The most distinctive feature of this site is a tryptophan, the only one on the contact surface, standing on a helix among leucines and acidic residues. It belongs to a DUF4388 domain-containing protein from unclassified Theionarchaea, and the binder is a small helical protein of 92 residues. Every structure and every ranking below was computed, not measured, so each effect on binding is a prediction.

Target sequence: MDFPTGALQRETEVRSLDTLLDELLRERFTGVIKYSNHQMGNLLLIDGEIKAATYGELGGDEALERIWNSLEGVLSVYSLERERAEFVLKWYTDIHGFSSVSSEILDHDISVPVPDVEDLIKMLEREGMSHLVKKPKVKPIEKKAHKTPGEILRDIHLFLASLFGDFMAENIIKSHLMKLRLTKEDVTMGDLTLLAEEICKNVFNRVMDDRRAKEESGKLKELLKQG

Starting binder sequence: DYKERLALYKLKFIVNRIFNDKTLQYAKAAYKSLKENGYSYSSIALVFLVLAKQRLKEVEEEDEEKKEEIKELIGEIIEVIAVLQEVEEKNN

Co-folded model of the target and the binder:
Amino acid sequence: MDFPTGALQRETEVRSLDTLLDELLRERFTGVIKYSNHQMGNLLLIDGEIKAATYGELGGDEALERIWNSLEGVLSVYSLERERAEFVLKWYTDIHGFSSVSSEILDHDISVPVPDVEDLIKMLEREGMSHLVKKPKVKPIEKKAHKTPGEILRDIHLFLASLFGDFMAENIIKSHLMKLRLTKEDVTMGDLTLLAEEICKNVFNRVMDDRRAKEESGKLKELLKQG
Amino acid sequence: DYKERLALYKLKFIVNRIFNDKTLQYAKAAYKSLKENGYSYSSIALVFLVLAKQRLKEVEEEDEEKKEEIKELIGEIIEVIAVLQEVEEKNN
Repeated sequence: MDFPTGALQRETEVRSLDTLLDELLRERFTGVIKYSNHQMGNLLLIDGEIKAATYGELGGDEALERIWNSLEGVLSVYSLERERAEFVLKWYTDIHGFSSVSSEILDHDISVPVPDVEDLIKMLEREGMSHLVKKPKVKPIEKKAHKTPGEILRDIHLFLASLFGDFMAENIIKSHLMKLRLTKEDVTMGDLTLLAEEICKNVFNRVMDDRRAKEESGKLKELLKQG
Repeated sequence: DYKERLALYKLKFIVNRIFNDKTLQYAKAAYKSLKENGYSYSSIALVFLVLAKQRLKEVEEEDEEKKEEIKELIGEIIEVIAVLQEVEEKNN
């Protein structure tokens, strides 16, 4: 994919890419950097940030890496109007199927156990690097944030809506709350356990086959574990 | 700050070149653990430095080309750590 260009603003060697990108960020530049060598490459910047990259048939992070690690070639900088740049990015993702460029290191699901941070810090201590580690500025938020009963009830509503639509989900919740003589404002986790049991019994078991009912009942019960 | 973002791009490309499929998965898991516990990017890069040194020990003794590549990339991690530490000091 070749990117459209505006007026040429400057040219430089590919070895100066780091310096060029630092300057373009400060300017909040929007436009295209073309890389010229035996193959052509493109970098799309919006507000100084790299959003897309191509190199021959390559796109995304792989294309950026090839340009970044190049020792020879010319970079040509062309301005582009913000609206045109955003259209290019949409075409790049929607028509060519390339991934947006990102500085995020973790861009795939992890297939191995996540180590405790304590083990990683001990590893640094064994290497004599513990004095280089800055303590966290803000206490980490627990990954298992305990949800209030009201938040769990909202999650139950969203789950039922995914199965039956919003109107039916609201009616199911309303009718079962009335049956249990509860209000949305006064529910406890014990009340929600009862509510979930009644929904599984009166709705899932009656409108689904046994296999599907077990599956959806399991998903509903998992929502309660967040309380 | 673009200096931090540029350093993170470099770190991403370095990690992908140093590690094989198995050790890359562990490096990503370590990244997740440290990031979610509020550790700085320089601290994460220090962990990657240690993992890279361990990776260097795992490479076959006869594969001189790969060993030299990893040694060079380790030097680049050290440079990235310095940049990240500088940025983090200015932001305090």

The tryptophan is Trp68 of the target. In the starting model, the binder's helix 1 lay against it through Leu6, Tyr9, Lys10 and Phe13. Helix 2 ran along the target loop from Glu104 to Val117, and helix 3 covered a greasy patch around Met123, Leu124 and Met129. Each round below changed two binder residues in the running best, the strongest predicted design so far.

### Round 1: positions 33 and 51

The mutations were S33Q/L51E. Introducing them into the binder decreased its predicted affinity for the target, so the running best stayed as it was. Ser33, on helix 2, had hydrogen-bonded to the backbone of the target's Pro115 and Val117; Gln33 kept only the Pro115 bond while packing on Val114 and Val117. On helix 3, Leu51 had packed on Met123, and Glu51 hardly met it. A charge facing a nonpolar methionine is a plausible part of the cost, though the pair was not separated.

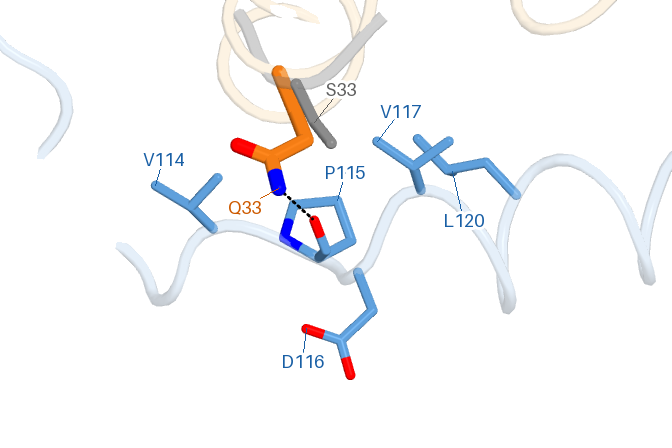
S33Q near target residues Val114, Pro115 and Val117, with the old side chain gray, the new one orange and the target's residues blue. Throughout, dashed lines are the polar contacts of just the one model drawn; the text goes by what most predictions agree on, which may be fewer bonds.

### Round 2: positions 9 and 12

The mutations were Y9H/K12E, both on helix 1. For the binder in complex with the target, this was predicted to be a strongly affinity-reducing change, and it was dropped. Tyr9 had packed on Leu64, Trp68 and Val101 to Ser103. Lys12 had formed a salt bridge with Asp61 and hydrogen bonds to the backbone of Ser102 and Glu104. The variant could not be placed reliably, so its new contacts are unknown. Glu12 would probably have repelled Asp61, since both are negative.

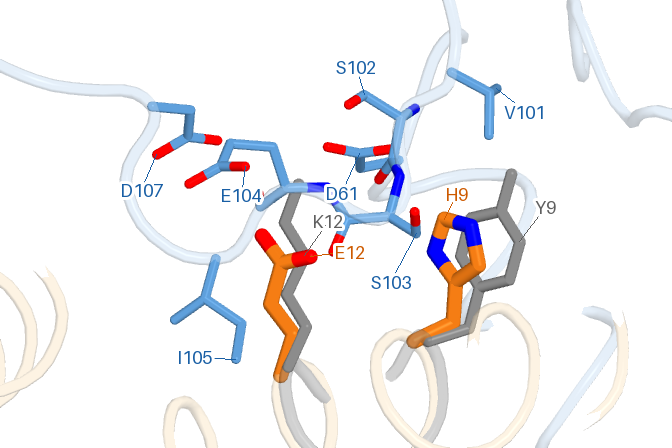
Y9H/K12E laid onto the earlier design's pose, near target residues Asp61, Ser102 and Glu104.

### Round 3: positions 6 and 34

The mutations were L6E/L34E. With them, the binder was predicted to bind the target much less strongly, and the running best was kept. Leu6 on helix 1 had packed on Trp68, and Leu34 on helix 2 on Leu120. No trustworthy pose emerged for the variant. The likely problem is two charges placed where the target offers nonpolar surface, but the round cannot say which mattered more.

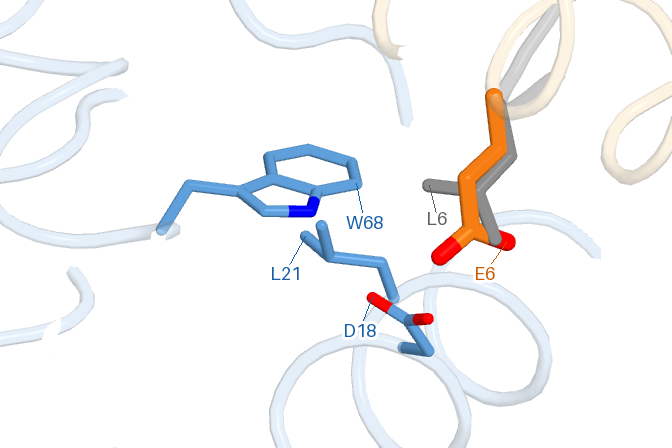
L6E laid onto the earlier design's pose, near target residues Asp18, Leu21 and Trp68.

### Round 4: positions 50 and 85

The mutations were V50K/Q85L. Their predicted consequence for complex formation with the target was essentially no difference, and they were not carried forward. Val50, on helix 3, had packed on Met123, Glu127 and Met129. Lys50 lost Met129 but added a salt bridge with Glu127, a trade that may explain the balance. Residue 85, on helix 4, lay at the fringe of the interface before and after.

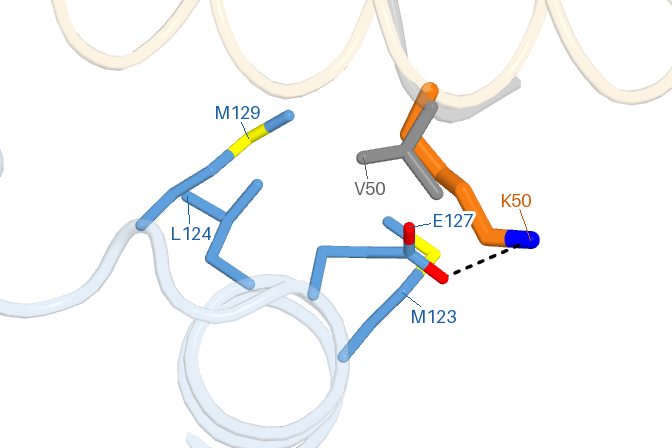
V50K near target residues Met123, Glu127 and Met129.

### Round 5: positions 9 and 12

The mutations were Y9F/K12L. Introducing them into the binder sharply decreased its predicted affinity for the target, and the running best did not change. Phe9 still packed on Leu64 and Val101 to Ser103, though no longer on Trp68. Leu12 packed on Ile105 and Leu106, but could replace neither the salt bridge with Asp61 nor the backbone hydrogen bonds. Losing that charge pairing is a likely contributor, although Tyr9 changed at the same time.

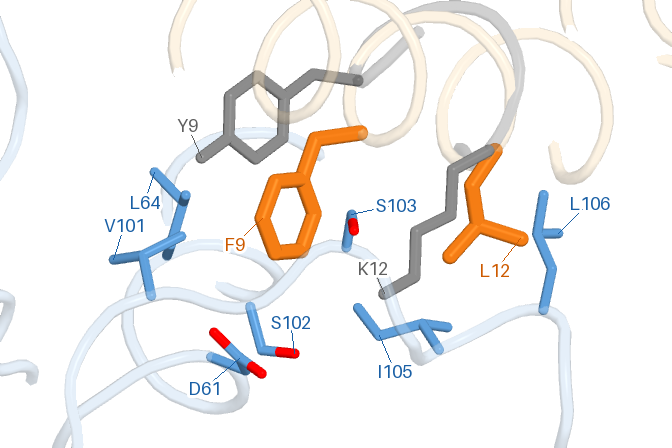
Y9F/K12L near target residues Asp61, Leu64, Ser102 and Ile105.

### Round 6: positions 36 and 50

The mutations were E36D/V50K. For the binder in complex with the target, this was predicted to be a roughly affinity-neutral change, so the earlier design was retained. Glu36, on helix 2, had no steady partner on the target, and Asp36 gained little more than a glancing approach to Ile141. Lys50 again gave up Met129 and paired with Glu127, so the same charge-for-packing exchange probably applied.

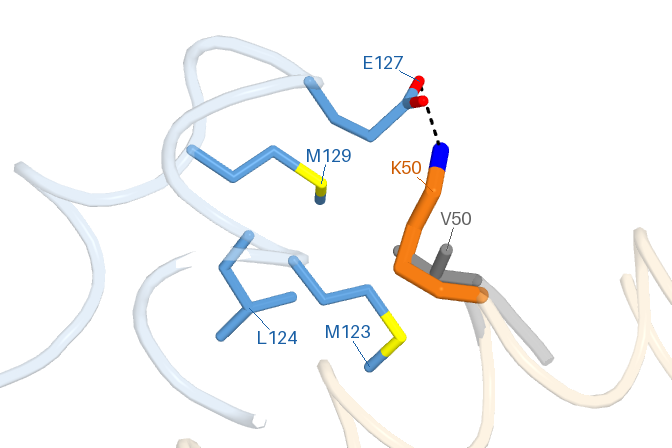
V50K near target residues Met123, Leu124 and Glu127.

### Round 7: positions 30 and 39

The mutations were A30T/Y39N. With them, the binder was predicted to bind the target less strongly, and they were set aside. Thr30, on helix 2, still packed on Leu120, as Ala30 had. Tyr39, in the loop before helix 3, had covered Val117, Ile121, Val133 and Pro136. Asn39 kept only Val133 of these, adding contact with Lys134 and a hydrogen bond to its backbone. The smaller, polar side chain probably left too much nonpolar surface uncovered.

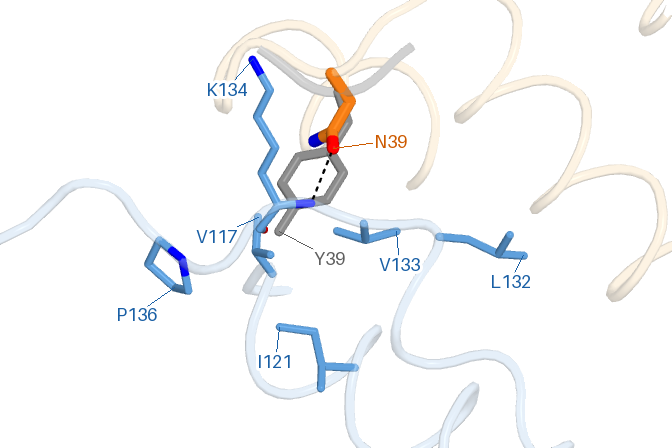
Y39N near target residues Val117, Ile121, Val133 and Pro136.

### Round 8: positions 11 and 34

The mutations were L11Q/L34K. Their predicted consequence for complex formation with the target was a large loss, and the running best stood. Leu11 on helix 1 had packed on Ile105, and Leu34 on Leu120. The variant's placement was too uncertain to read contacts from. Both changes put polar groups against nonpolar partners, a reasonable but unproven explanation.

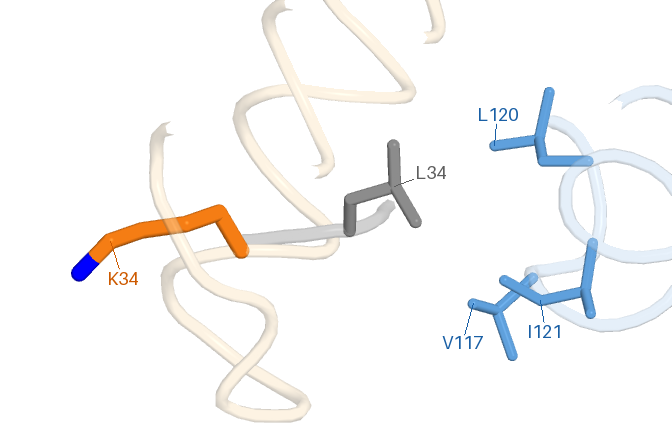
L34K laid onto the earlier design's pose, near target residues Val117, Leu120 and Ile121.

### Round 9: positions 33 and 43

The mutations were S33T/S43K. Introducing them into the binder decreased its predicted affinity for the target, and neither was kept. Thr33 held the hydrogen bond to the backbone of Pro115, lost the one to Val117, and packed on Asp116, Val117 and Leu120. Lys43, at helix 3, gained packing on Leu132 and Val133 and a hydrogen bond to the backbone of Leu132. With contacts both gained and lost, the models do not clearly explain the drop.

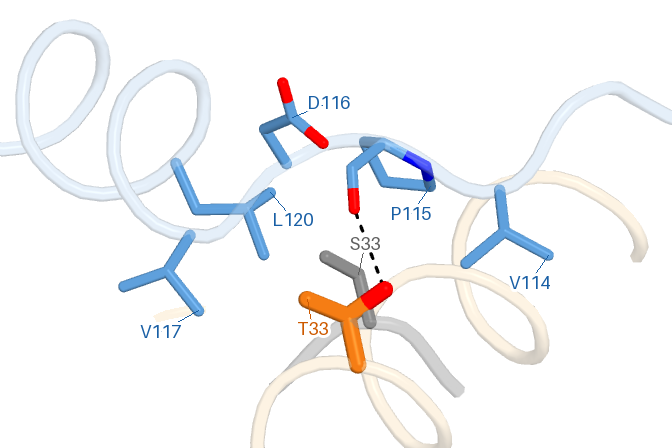
S33T near target residues Pro115, Asp116, Val117 and Leu120.

### Round 10: positions 33 and 49

The mutations were S33A/L49K. For the binder in complex with the target, this was predicted to be an affinity-enhancing change, and both mutations entered the running best. Ala33 gave up both backbone hydrogen bonds and packed on Pro115. Lys49, on helix 3, still packed on Met129 as Leu49 had, presumably through the nonpolar part of its long chain. Nothing here isolates the source of the gain.

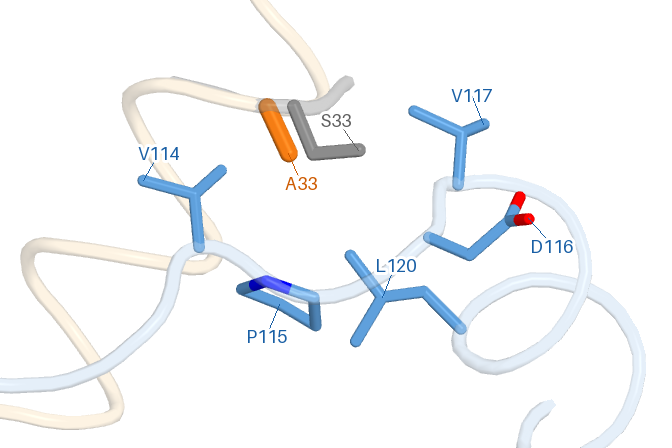
S33A near target residues Val114, Pro115 and Val117.

### Round 11: positions 2 and 27

The mutations were Y2D/A27S. With them, the binder was predicted to bind the target much less strongly, and the running best was unchanged. Tyr2, at the start of helix 1, had packed on Leu25 and Arg26; Asp2 reached only Leu25. Ala27, on helix 2, had merely grazed Leu106, and Ser27 lost even that. The loss of a large aromatic surface at position 2 is the likelier cause.

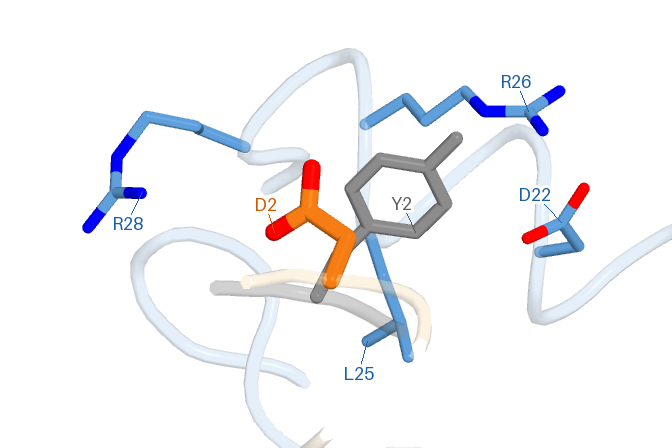
Y2D near target residues Asp22, Leu25 and Arg26.

### Round 12: positions 6 and 31

The mutations were L6F/Y31L. Their predicted consequence for complex formation with the target was a loss, and they went no further. Phe6 still packed on Leu21 and Trp68 but lost Asp22. On helix 2, Tyr31 had hydrogen-bonded to Glu104 and packed on Glu104, Ile105 and Leu106; Leu31 kept only Ile105. Leucine cannot hydrogen-bond to Glu104, which may account for some of the drop.

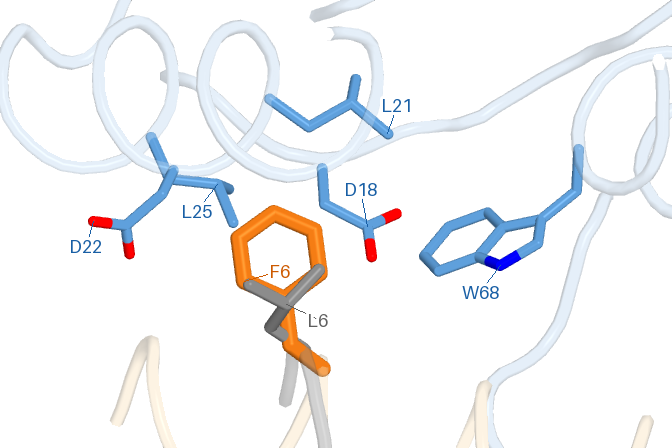
L6F near target residues Leu21, Asp22 and Trp68.

### Round 13: positions 39 and 51

The mutations were Y39E/L51D. Introducing them into the binder greatly decreased its predicted affinity for the target, so the previous design remained in place. Tyr39 had covered Val117, Ile121, Val133 and Pro136, and Leu51 had packed on Met123. The variant's pose was not dependable. Two negative charges at nonpolar contacts offer a likely reason, with their shares unknown.

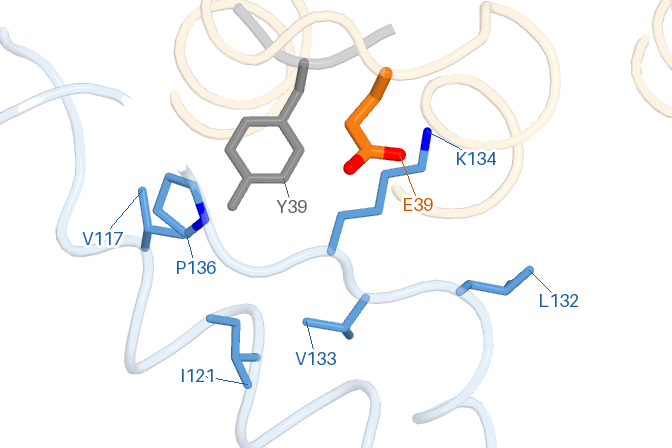
Y39E near target residues Val117, Ile121, Val133 and Pro136.

### Round 14: positions 28 and 32

The mutations were K28A/K32Y, both on helix 2. For the binder in complex with the target, this was predicted to be an affinity-reducing change, and it was not adopted. Lys28 had paired with Asp107 and packed on Leu106 and Ile110; Ala28 retained only Leu106. Lys32 had packed on Ile110 and Val114, and Tyr32 kept just Ile110. The missing salt bridge probably contributed.

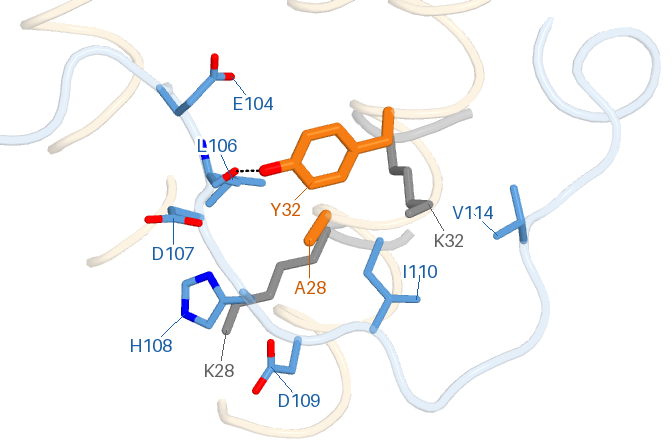
K28A/K32Y near target residues Leu106, Asp107, Ile110 and Val114.

### Round 15: positions 51 and 92

The mutations were L51T/N92Q. With them, the binder was predicted to bind the target less strongly, and the running best carried on without them. Thr51 had little contact with Met123, where Leu51 had packed. Asn92, at the tail of the chain, had hydrogen-bonded to Lys137, while Gln92 found no steady partner. Thr51's smaller nonpolar surface may be part of the reason, alongside the lost hydrogen bond.

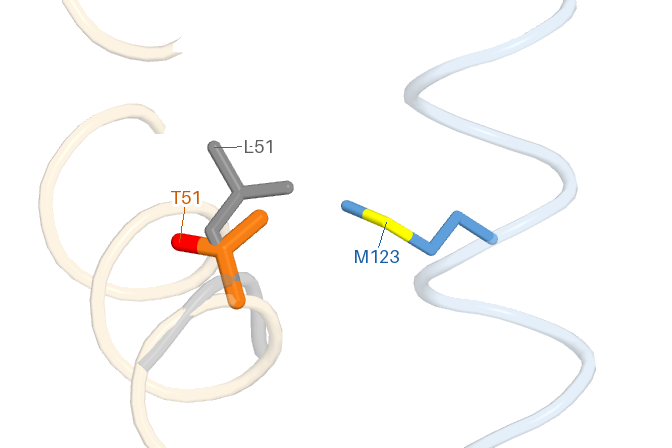
L51T near target residue Met123.

### Round 16: positions 28 and 31

The mutations were K28I/Y31L. Their predicted consequence for complex formation with the target was a large loss, and both were discarded. Ile28 packed on His108 and Ile110 but lost the salt bridge with Asp107. Leu31 again kept Ile105 while losing the hydrogen bond to Glu104. Replacing two polar partners of acidic residues with purely nonpolar side chains probably hurt.

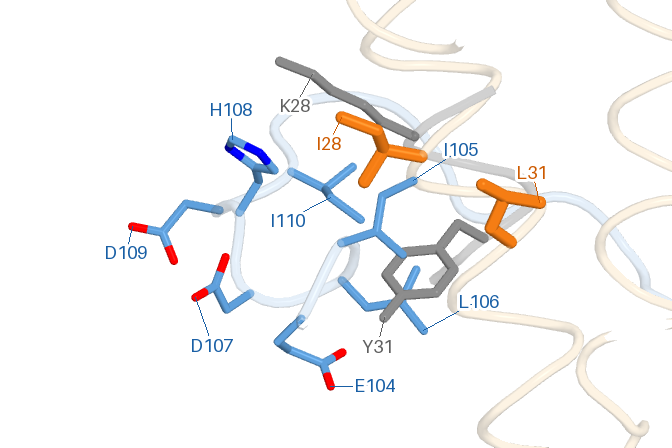
K28I/Y31L near target residues Glu104, Ile105, Asp107 and Ile110.

### Round 17: positions 13 and 33

The mutations were F13I/A33S. Introducing them into the binder increased its predicted affinity for the target, and both joined the running best. Ile13, on helix 1, packed on the same Leu64, Glu65 and Trp68 as Phe13 had. Ser33 restored the original residue and its hydrogen bonds to the backbone of Pro115 and Val117, while still packing on Pro115. Those bonds may have helped, but the share due to Ile13 is unknown.

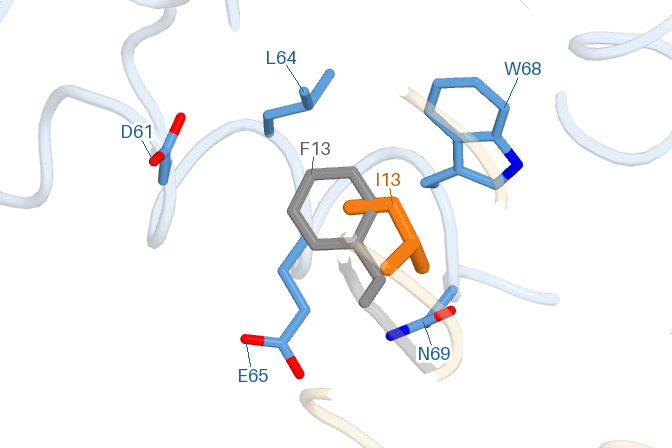
F13I near target residues Leu64, Glu65 and Trp68.

### Round 18: positions 16 and 31

The mutations were N16L/Y31K. For the binder in complex with the target, this was predicted to be an affinity-enhancing change, and both were carried into the running best. Asn16, late in helix 1, had only brushed Glu65; Leu16 packed on Asp61. Lys31 exchanged Tyr31's hydrogen bond to Glu104 for a salt bridge, and added a hydrogen bond to the backbone of Ile105. Opposite charges meeting at Glu104 probably helped, though Leu16 may have contributed too.

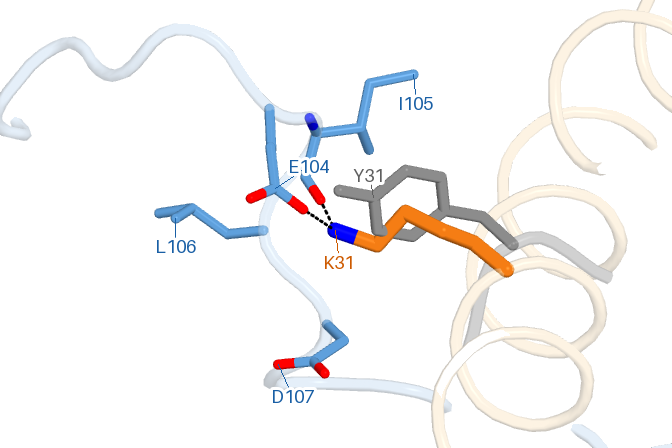
Y31K near target residues Glu104, Ile105 and Leu106.

### The final design

The last running best was the best overall. It differs from the start by F13I, N16L, Y31K and L49K, with Ser33 back in its original form, and it is predicted to bind far more strongly than the starting design.

Final binder sequence: DYKERLALYKLKIIVLRIFNDKTLQYAKAAKKSLKENGYSYSSIALVFKVLAKQRLKEVEEEDEEKKEEIKELIGEIIEVIAVLQEVEEKNN

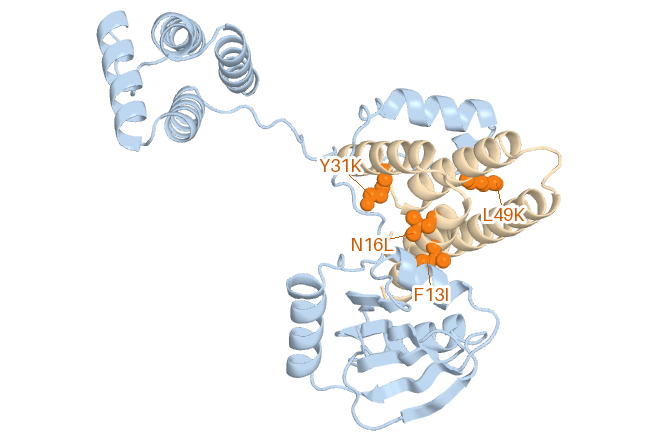
The whole final complex, with the target pale blue, the binder pale orange and the side chains that differ from the start shown as orange spheres.

### What this target wants from a binder

Around Trp68, the predictions favor a nonpolar face on helix 1. Leucine at position 6 fared better than glutamate or phenylalanine, and isoleucine at 13 kept every contact phenylalanine had made. Tyrosine is the safe choice at 2 and 9. Lysine belongs at 12, opposite Asp61: both replacements came with large predicted losses, though position 9 changed each time.

Along the loop, the target's acidic residues favor positive partners. Lysine at 31 meets Glu104, whereas leucine there accompanied losses twice. Lysine at 28 is also worth keeping, but its pairing with Asp107 is absent from the final model, so that explanation is tentative. At 33, keep the side chain small: serine and alanine both appeared in improved designs, while glutamine and threonine appeared in weaker ones.

Over the greasy patch, keep leucine at 34 and 51 and tyrosine at 39, and avoid putting charges at any of the three. The edge is more forgiving: lysine at 49 was part of a gain, and lysine at 50, beside Glu127, made almost no difference twice. Because mutations always came in pairs, these preferences are best tested one at a time.